# Antibody contacts on a Legionella DUF1311 domain-containing protein

Target, a DUF1311 domain-containing protein from Legionella: MINMKLKATLIACLSVLTLSSYANSSENKEVILQQCHDLASTVASLVSSQAKKTCAEKLVIASLHIDTAADWIVEDVHSAAKQELDNAIYSLQYAELNSCNRYIQISHSKLEAQRIKSLL

Starting antibody Fv, numbered sequentially along each chain: VH: EVQLVESGGGLVQPGGSLRLSCAASGFTLSALVMHWVRQAPGKGLEWVASIHVPSGPTSYADSVKGRFTISADTSKNTAYLQMNSLRAEDTAVYYCARAEYDPGTGSKFIGYWGQGTLVTVSS VL: DIQMTQSPSSLSASVGDRVTITCRASQSISNRLAWYQQKPGKAPKLLIYSTSTLQSGVPSRFSGSRSGTDFTLTISSLQPEDFATYYCQQSYLLRRTFGQGTKVEIK

Predicted structure:
Amino acid sequence: MINMKLKATLIACLSVLTLSSYANSSENKEVILQQCHDLASTVASLVSSQAKKTCAEKLVIASLHIDTAADWIVEDVHSAAKQELDNAIYSLQYAELNSCNRYIQISHSKLEAQRIKSLL
Amino acid sequence: EVQLVESGGGLVQPGGSLRLSCAASGFTLSALVMHWVRQAPGKGLEWVASIHVPSGPTSYADSVKGRFTISADTSKNTAYLQMNSLRAEDTAVYYCARAEYDPGTGSKFIGYWGQGTLVTVSS
Amino acid sequence: DIQMTQSPSSLSASVGDRVTITCRASQSISNRLAWYQQKPGKAPKLLIYSTSTLQSGVPSRFSGSRSGTDFTLTISSLQPEDFATYYCQQSYLLRRTFGQGTKVEIK
């Protein structure tokens, strides 16, 4: 029961974790691409709520890097995709640590970027 | 103001080669996506190639893969399309285009087009 | 590759008519679809990106919508300057693909 709740909580926080056990060839590439695009859009949606200019800028940078990672994944250049996701993670971590609005959603987005990177 | 100017089109025989240039002004050609899109006379738009400037990733339409190469030279603010082993079906107006990134939606789209340059492949 | 199936290939309409053009993607592309207008001898011009976001300077009579993988461009009241060919394009993958185009002609 406790183990089931812990796993359910982790799955609820990282919805794609259930897909990591199925990470495979080109069919799973489409799912990973969708997750990158969705994450880029989610991060972009946080920009309008920012009061600090530097917070807005970091979120824009993160969103662009996540979207660019999708292009590298399409071309099967996983090392470059991972580097783009690392750049996004660094920008999200800055926002997380610098009193940016919606910090819970920023933290969630950072974890999602890390999870997507682990699938590559 | 953003401008894209294609050049290098002309008449070429089948099996020949041609290099198109896309000179950019009003912005620096770096860390962005450029496209080549062609349009055969009386036909629709066909995407040809894309590049993340300056060195990739690149992607090509199946109809041109192995024959065409997209590249960029940031020191000249210019993108290129090298076209080898040309065929009659490559006859088209060739446009270069710049992708925009919208931070409001988190997506890219083509925001700027050049005027086009005509390539005619004929014996 | 993602195929974009656009319909109709042409239509005739009068000034003031409501015009609807559809485009179907062969797979999910989220909201990553753009609409372009092209007049003879000119480069394409962006109208709408991300399904429904109007480009700056585009009249509000243009609108875009989505239902699943079906995308719609609507011109609520056709004007003389709107007689052109319209293309959809998916922007989900780096390898972009266009619909075949819809020519809107004067009736």
């Amino acid at each position: 029961m406790i183990n089931m709740k812990l796993k359910a909580t982790l799955i609820a926080c990282l919805s794609v974790l259930t897909l990591s056990s199925y990470a495979n060839s080109s069919e799973n590439k489409e799912v990973i691409l969708q997750q990158c695009h969705d994450l880029a859009s989610t991060v972009a949606s946080l920009v309008s709520s920012q009061a600090k200019k530097t917070c807005a800028e970091k979120l824009v940078i993160a969103s662009l890097h996540i979207d660019t990672a999708a292009d590298w994944i399409v071309e099967d250049v996983h090392s470059a995709a991972k580097q783009e996701l690392d750049n996004a993670i660094y920008s999200l971590q800055y926002a997380e640590l610098n009193s940016c609005n919606r910090y819970i959603q920023i933290s969630h987005s950072k974890l999602e970027a890390q999870r997507i990177k682990s699938l590559l | 103001e953003v401008q894209l100017v294609e050049s290098g089109g002309g008449l070429v025989q089948p099996g020949g080669s041609l290099r198109l240039s896309c000179a950019a002004s009003g912005f620096t050609l770096s860390a962005l996506v450029m496209h080549w899109v062609r349009q055969a006379p009386g036909k629709g738009l066909e995407w040809v190639a894309s590049i993340h400037v300056p060195s990739g990733p690149t992607s090509y339409a199946d109809s041109v893969k192995g024959r065409f190469t997209i590249s960029a030279d940031t020191s000249k603010n210019t993108a290129y399309l090298q076209m080898n082993s040309l065929r009659a079906e490559d006859t088209a107006v060739y446009y270069c285009a710049r992708a925009e990134y919208d931070p409001g939606t988190g997506s890219k789209f083509i925001g700027y087009w050049g005027q086009g340059t005509l390539v005619t492949v004929s014996s | 590759d993602i195929q974009m199936t656009q319909s109709p290939s042409s239509l005739s309409a009068s000034v003031g008519d409501r015009v609807t053009i559809t485009c179907r993607a062969s797979q999910s592309i989220s909201n990553r679809l753009a609409w372009y207008q092209q007049k003879p001898g000119k480069a394409p011009k962006l109208l709408i990106y991300s399904t429904s976001t109007l480009q700056s300077g585009v009249p509000s009579r243009f609108s875009g919508s989505r239902s699943g993988t079906d995308f719609t461009l609507t011109i609520s009241s056709l004007q003389p300057e709107d007689f052109a060919t319209y293309y959809c394009q998916q922007s989900y993958l780096l390898r972009r693909t266009f619909g075949q185009g819809t020519k809107v002609e004067i009736k």

All structures and binding changes here were computed, and none was measured in the lab.

## CDR-H3 and the light-chain loops

The first variant carried heavy-chain G56D/Y101R/G106S. In CDR-H3, Tyr101 had packed against target Ser63 and Leu64 and hydrogen-bonded to Ser63. Gly106 lay lightly against the target near Ala40 and Ala44, while Gly56 in CDR-H2 grazed Trp72. The result was a large predicted loss, and the starting sequence remained the working design. No reliable pose emerged, so trading an aromatic ring for a charge beside Leu64 was only one possible cause.

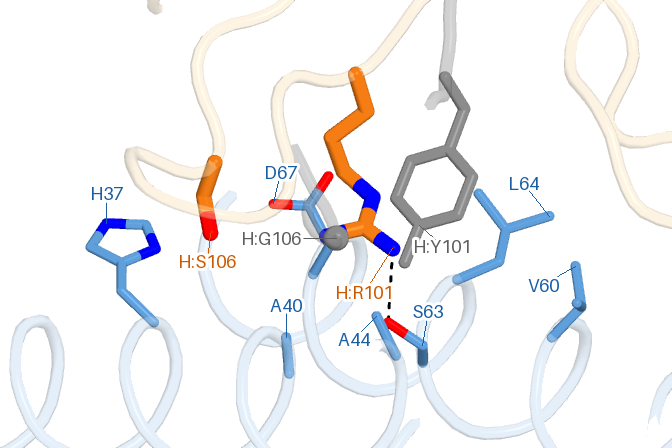
Heavy-chain Y101R and G106S near target Ala40, Ala44, Ser63 and Leu64, with old side chains gray, new ones orange and target residues blue. Here and below, any dashes link polar atoms that lie close in one sampled model; the discussion ignores those that don't recur across predictions.

Light-chain R32K/L93F/L94T came next. Arg32 in CDR-L1 had formed a salt bridge with target Asp67 while packing on and hydrogen-bonding to His37. In CDR-L3, Leu93 had brushed Leu33 and Val74, and Leu94 had rested on Asp71. Computed binding fell sharply. The pose shifted, with Phe93 against Val74, Thr94 only skimming the target and Lys32 holding no stable contact. Lysine kept the charge but probably could not replace arginine's flat, hydrogen-bonding guanidinium group.

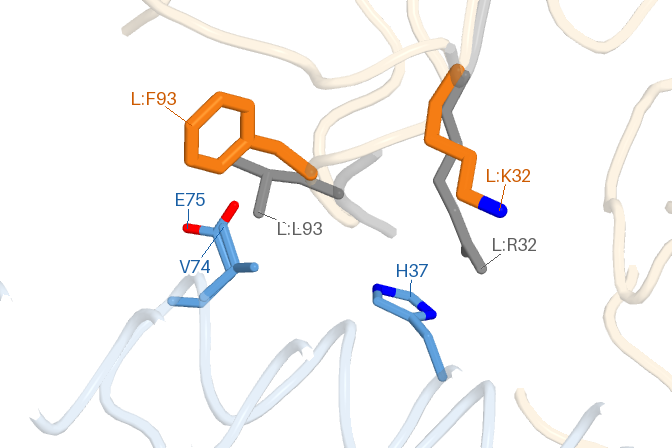
Light-chain R32K and L93F near target His37, Val74 and Glu75, with the old binder superimposed on the new pose.

Heavy-chain G104E was then combined with light-chain S30P/L93F. The original residues made only glancing contacts: Gly104 with target Ala44, Ser30 with Gln34 and Asp38, and Leu93 with Leu33 and Val74. This variant was expected to reduce affinity greatly. Phe93 again reached Val74, but Glu104 and Pro30 found no lasting partners. Heavy-chain His52 lost its hydrogen bond to Asp71 and light-chain Arg32 its packing on His37, suggesting that the mutations had disturbed neighboring loops.

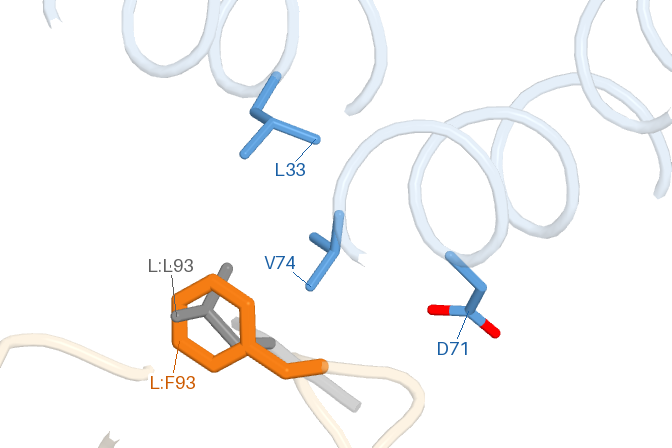
Light-chain L93F beside target Leu33, Asp71 and Val74.

## CDR-H2 and the surface around target Trp72

Heavy-chain G56E/P57L with light-chain R32N changed the glycine near target Trp72, the proline lying on Asp71 and Trp72, and the arginine spanning His37 and Asp67. It was predicted to impair binding severely, and the complex could not be placed with confidence. Asparagine could not have kept the salt bridge, and Glu56 may have been unwelcome near the acidic Asp71 and Glu75.

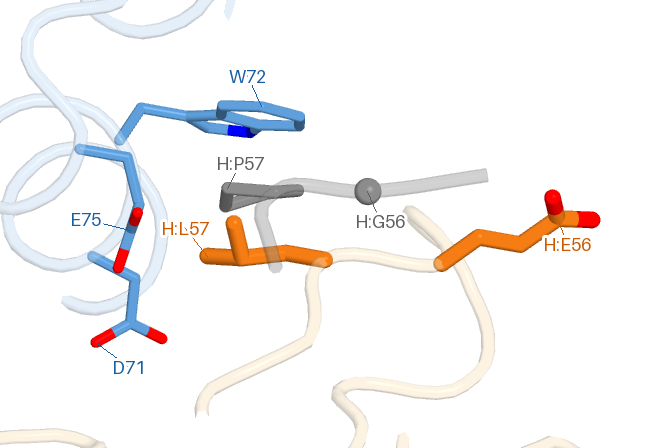
Heavy-chain P57L and G56E near target Asp71, Trp72 and Glu75.

In heavy-chain H52Y/K108Q/F109Y, the replaced His52 had packed on target Thr68 and Asp71 and hydrogen-bonded to Asp71. Lys108 had paired with Asp67, and Phe109 had no regular partner. A large predicted loss followed. The antibody moved, placing Tyr52 on Ile61 and Leu64, while Gln108 hardly reached the target and Tyr109 stayed out of contact. Removing the positive charge opposite Asp67 plausibly released an anchor.

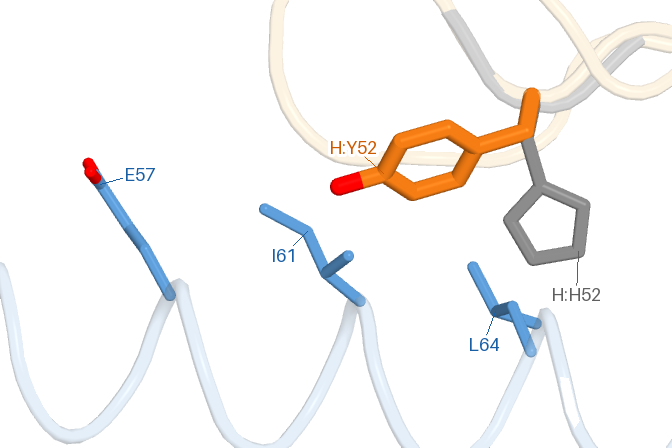
Heavy-chain H52Y near target Glu57, Ile61 and Leu64, with the old binder superimposed on the new pose.

Heavy-chain V33Y/H52Y/P57L revisited His52, on target Thr68 and Asp71, and Pro57, on Asp71 and Trp72. It also changed Val33 in CDR-H1, which had made no consistent contact. Computed binding went up, and this became the working design. Tyr33 packed against and hydrogen-bonded to both Asp71 and Trp72. Tyr52 lay on Thr68, Trp72 and Glu84, hydrogen-bonding to the last, and Leu57 covered Trp72 and Val77. Heavy-chain Lys108 also gained a salt bridge to Asp71. Surrounding the tryptophan with larger side chains likely helped. H52Y and P57L had each appeared in a losing variant, a reminder that a mutation cannot be judged apart from its companions.

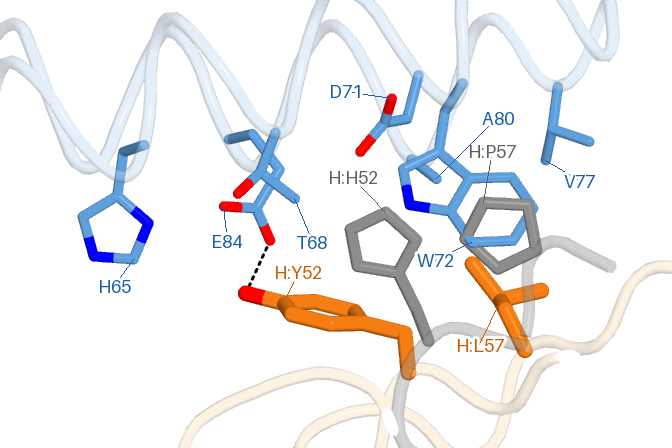
Heavy-chain H52Y and P57L among target Thr68, Asp71, Trp72, Val77 and Glu84.

## CDR-H3 and target Val60 to Asp67

Heavy-chain Y52H/Y101F/G104R undid the tyrosine that reached target Glu84, removed the hydroxyl with which Tyr101 bonded to Ser63 and the nearby backbone, and replaced the glycine near Ala44. The outcome was a predicted gain, and all three mutations were carried forward. His52 packed on Thr68 and Trp72, Phe101 spread across Val60, Ser63, Leu64 and Asp67, and Arg104 merely grazed Ala44 and Ser45. The Glu84 hydrogen bond was apparently dispensable, and a plain ring may have suited the greasy Val60 and Leu64 patch.

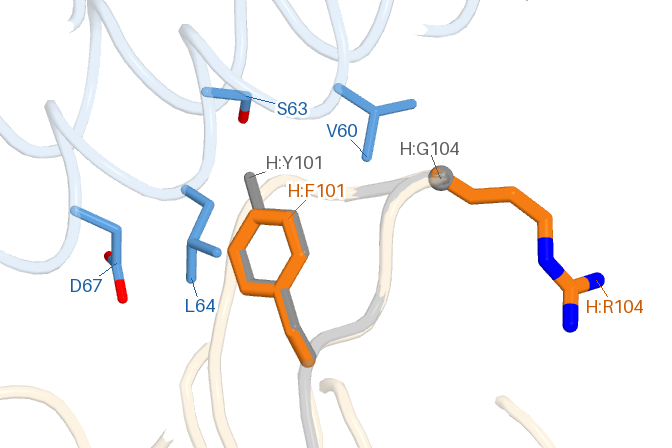
Heavy-chain Y101F and G104R with target Val60, Ser63, Leu64 and Asp67.

The following variant, heavy-chain H52K/F101Y/S107P, altered His52 on target Thr68 and Trp72, Phe101 on the Val60 patch, and Ser107 at the edge of Asp67. Computed binding dropped steeply, with no dependable pose. Tyrosine had been workable at 101 before, so suspicion fell more on losing the ring at 52 or constraining CDR-H3 with proline.

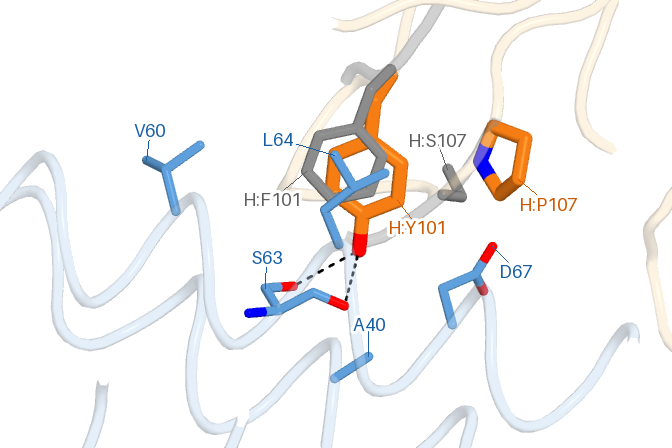
Heavy-chain F101Y and S107P near target Ala40, Val60, Ser63, Leu64 and Asp67.

Heavy-chain L32K/S107R was paired with light-chain Y92N. Leu32 and Ser107 had only brushed target Leu64 and Asp67, respectively, whereas Tyr92 in CDR-L3 had packed on Leu33 and His37 and bonded to His37 through its backbone. Affinity was expected to fall a long way. Without a trustworthy pose the cause stayed uncertain, although the variant had both removed an aromatic contact and put a charge near a leucine.

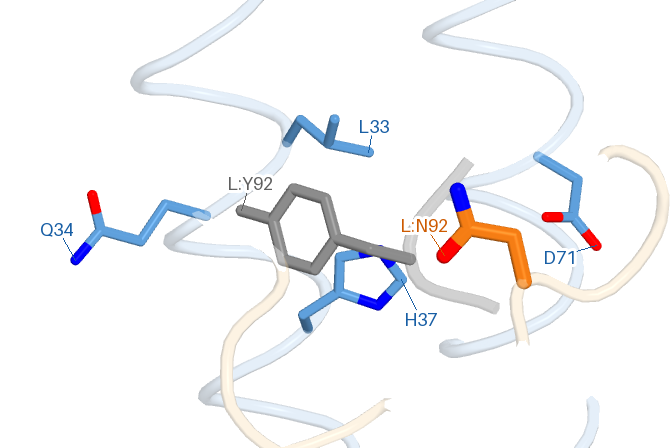
Light-chain Y92N near target Leu33, Gln34 and His37, with the variant superimposed on the earlier design's pose.

Heavy-chain Y33F/G106Y with light-chain L93K changed the tyrosine on target Asp71 and Trp72, the glycine facing Ala40, Ala44, Ser63 and Asp67, and the leucine now packed on Val74. It was predicted to impair binding heavily. Phe33 kept Trp72 but lost Asp71, Lys93 still lay on Val74, and Tyr106 made little contact despite its size. The backbone hydrogen bonds from heavy-chain Thr105 to Ser41 and light-chain Tyr92 to His37 disappeared. The missing hydroxyl at 33 and crowding at 106 were both plausible causes.

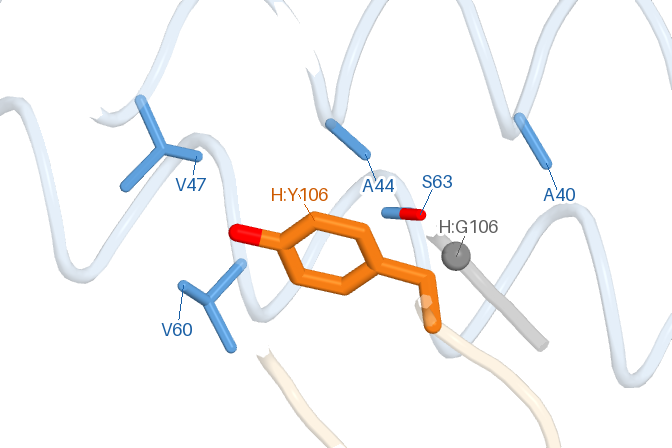
Heavy-chain G106Y near target Ala40, Ala44, Val47, Val60 and Ser63.

## CDR-L3 and its neighboring loops

Heavy-chain P103N with light-chain Y92W/L93S replaced the residues packing on target Val60, on Leu33 and His37, and on Val74, respectively. Computed binding was essentially unchanged, and the working design stayed as it was. Asn103 still met Val60, and Trp92 covered Leu33, Gln34 and His37 with the backbone bond intact, while Ser93 scarcely reached Val74. Another aromatic seemed acceptable at 92, though small gains and losses could have canceled.

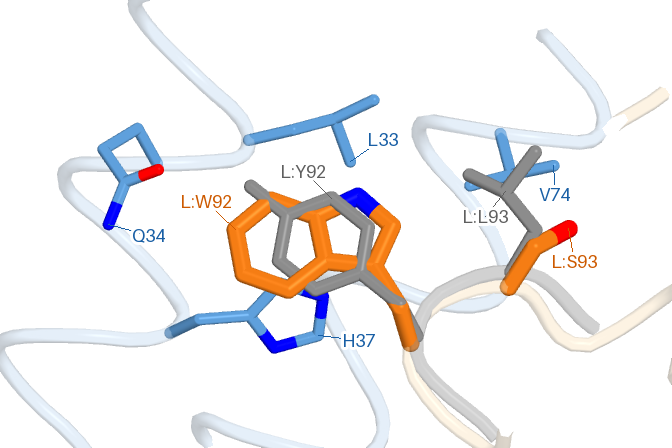
Light-chain Y92W and L93S beside target Leu33, Gln34, His37 and Val74.

Those two light-chain positions changed again in Y92N/L93E, together with heavy-chain Y33T at the contact with target Asp71 and Trp72. This time there was a large predicted loss. Thr33 no longer engaged the target, and Asn92 hydrogen-bonded to His37 without the former packing, although Glu93 still lay against Val74. Small polar side chains probably could not replace the surface buried by the tyrosines.

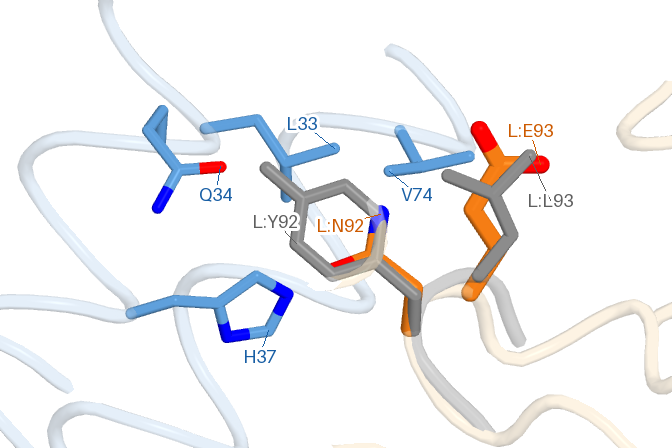
Light-chain Y92N and L93E beside target Leu33, Gln34, His37 and Val74.

Heavy-chain S55A/G106S with light-chain R96D involved only light contacts: Ser55 with target Trp72, Gly106 with the Ala40 and Ala44 surface, and Arg96 with Asp71. Computed binding went down substantially. Ala55 and Ser106 remained marginal, and Asp96 made no stable contact. In the heavy chain, Thr105 again lost its bond to Ser41, Phe101 left Ser63 and Tyr33 left Trp72. Even serine may have been too much at 106, and the charge reversal near Asp71 was likely unfavorable.

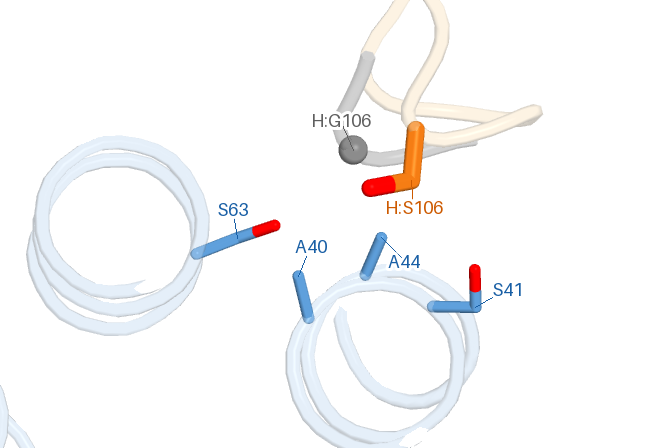
Heavy-chain G106S near target Ala40, Ser41, Ala44 and Ser63.

Heavy-chain S59T was tested with light-chain S30D/L93I. Ser59 in CDR-H2 had hydrogen-bonded to target Glu75, Ser30 had no persistent contact, and Leu93 had packed on Val74. This combination was expected to enhance affinity and became the working design. Thr59 and Ile93 preserved the old contacts, while Asp30 added a hydrogen bond to Gln34, despite sitting near the like-charged Asp38. That bond or the stiffer, beta-branched side chains may have helped, but the contacts did not clearly explain the gain.

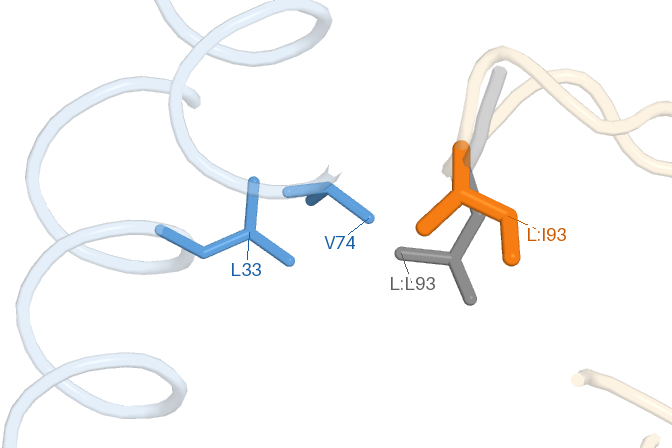
Light-chain L93I beside target Leu33 and Val74.

## Target Asp71, Trp72 and Glu75

Heavy-chain Y33F/P103G with light-chain R32F altered the hydrogen bonds to target Asp71 and Trp72, the packing on Val60, and the contact with His37 and Asp67. The predicted loss was large. Phe33 packed on Thr68 and Trp72 without hydrogen bonds, Gly103 barely reached Val60, and Phe32 kept His37 but had no salt bridge. Heavy-chain Lys108 also lost a hydrogen bond to Thr68. Packing alone seemed a poor substitute for polar contacts with these aspartates.

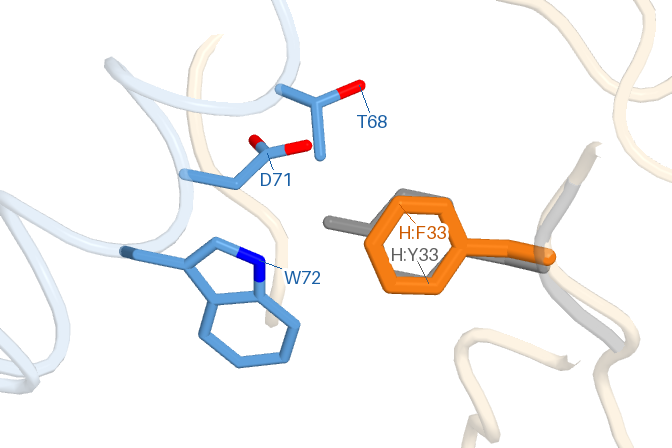
Heavy-chain Y33F near target Thr68, Asp71 and Trp72.

Heavy-chain L57Y with light-chain L94F/R95F put aromatics in place of Leu57 on target Trp72, Leu94 on Asp71 and Trp72, and Arg95, which formed a salt bridge with Glu75. Computed binding fell markedly. Tyr57 reached Trp72, Glu75 and Val77, Phe94 lay on Asp71 and Glu75, and Phe95 lost contact. Although light-chain Arg96 took over the salt bridge, heavy-chain Tyr33 lost Trp72 and Thr59 lost Glu75. The bulkier rings may have displaced well-placed neighbors.

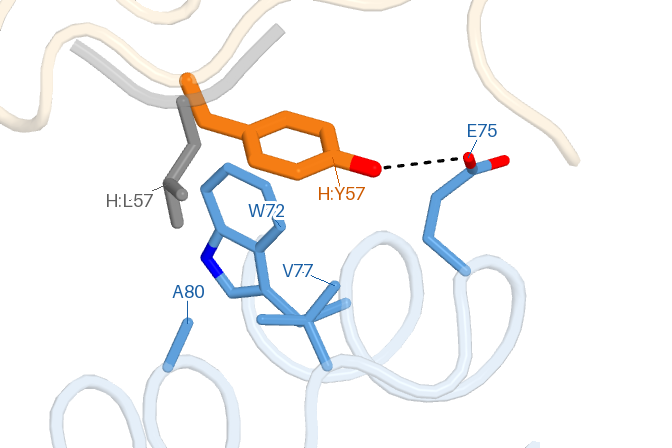
Heavy-chain L57Y among target Trp72, Glu75, Val77 and Ala80.

Heavy-chain L57R/T58Y/T59H rewrote a stretch of CDR-H2 where Leu57 packed on target Trp72, Thr58 grazed it and Thr59 bonded to Glu75. It was predicted to impair binding, though less drastically. Arg57 packed on Trp72 and Ala80 and hydrogen-bonded to Gln83, His59 kept the Glu75 bond, and Tyr58 added little. Heavy-chain Tyr33 again lost its packing on Trp72, and light-chain Arg95 its packing on Glu75, so the new peripheral contacts may have cost more than they added.

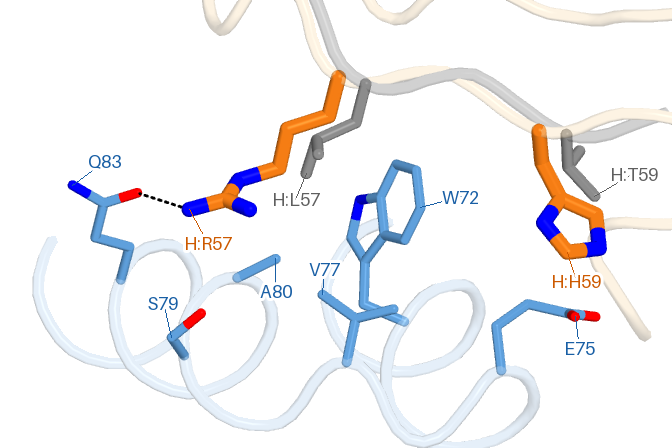
Heavy-chain L57R and T59H near target Trp72, Glu75, Ala80 and Gln83.

## What the target wants

The best design overall carried heavy-chain V33Y/P57L/S59T/Y101F/G104R and light-chain S30D/L93I. It had a confidently modelled interface and a large predicted gain over the start.

Final sequence: VH: EVQLVESGGGLVQPGGSLRLSCAASGFTLSALYMHWVRQAPGKGLEWVASIHVPSGLTTYADSVKGRFTISADTSKNTAYLQMNSLRAEDTAVYYCARAEFDPRTGSKFIGYWGQGTLVTVSS VL: DIQMTQSPSSLSASVGDRVTITCRASQSIDNRLAWYQQKPGKAPKLLIYSTSTLQSGVPSRFSGSRSGTDFTLTISSLQPEDFATYYCQQSYILRRTFGQGTKVEIK

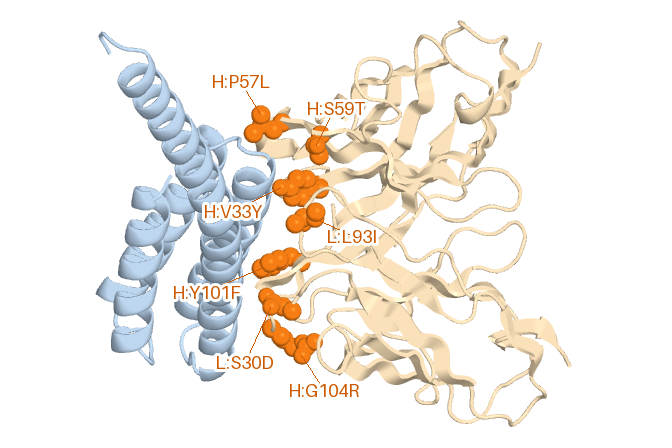
The final complex, with the target pale blue, the binder pale orange and side chains that differ from the start as orange spheres.

No mutation was tested alone, so these preferences were inferred from combinations. Along the target's acidic helix face, the predictions favored positive side chains: heavy-chain Lys108 for Asp67 and Asp71, light-chain Arg32 for Asp67 and His37, and light-chain Arg95 for Glu75. Around Asp71 and Trp72 they favored heavy-chain Tyr33, offering both a ring and a hydroxyl, supported by a ring at 52, leucine at 57 and a small hydrogen-bonding residue at 59 for Glu75.

Elsewhere, they favored an aromatic at heavy-chain 101 for Val60 and Leu64, tyrosine or tryptophan at light-chain 92 for Leu33 and His37, and aliphatic residues at light-chain 93 and 94 for Val74 and Trp72.

They disfavored replacing heavy-chain Gly106 or Ser107, placing acids at heavy-chain 56 or light-chain 96, giving up the salt bridges to Asp67, and adding bulk that pulled heavy-chain Tyr33 away from target Trp72.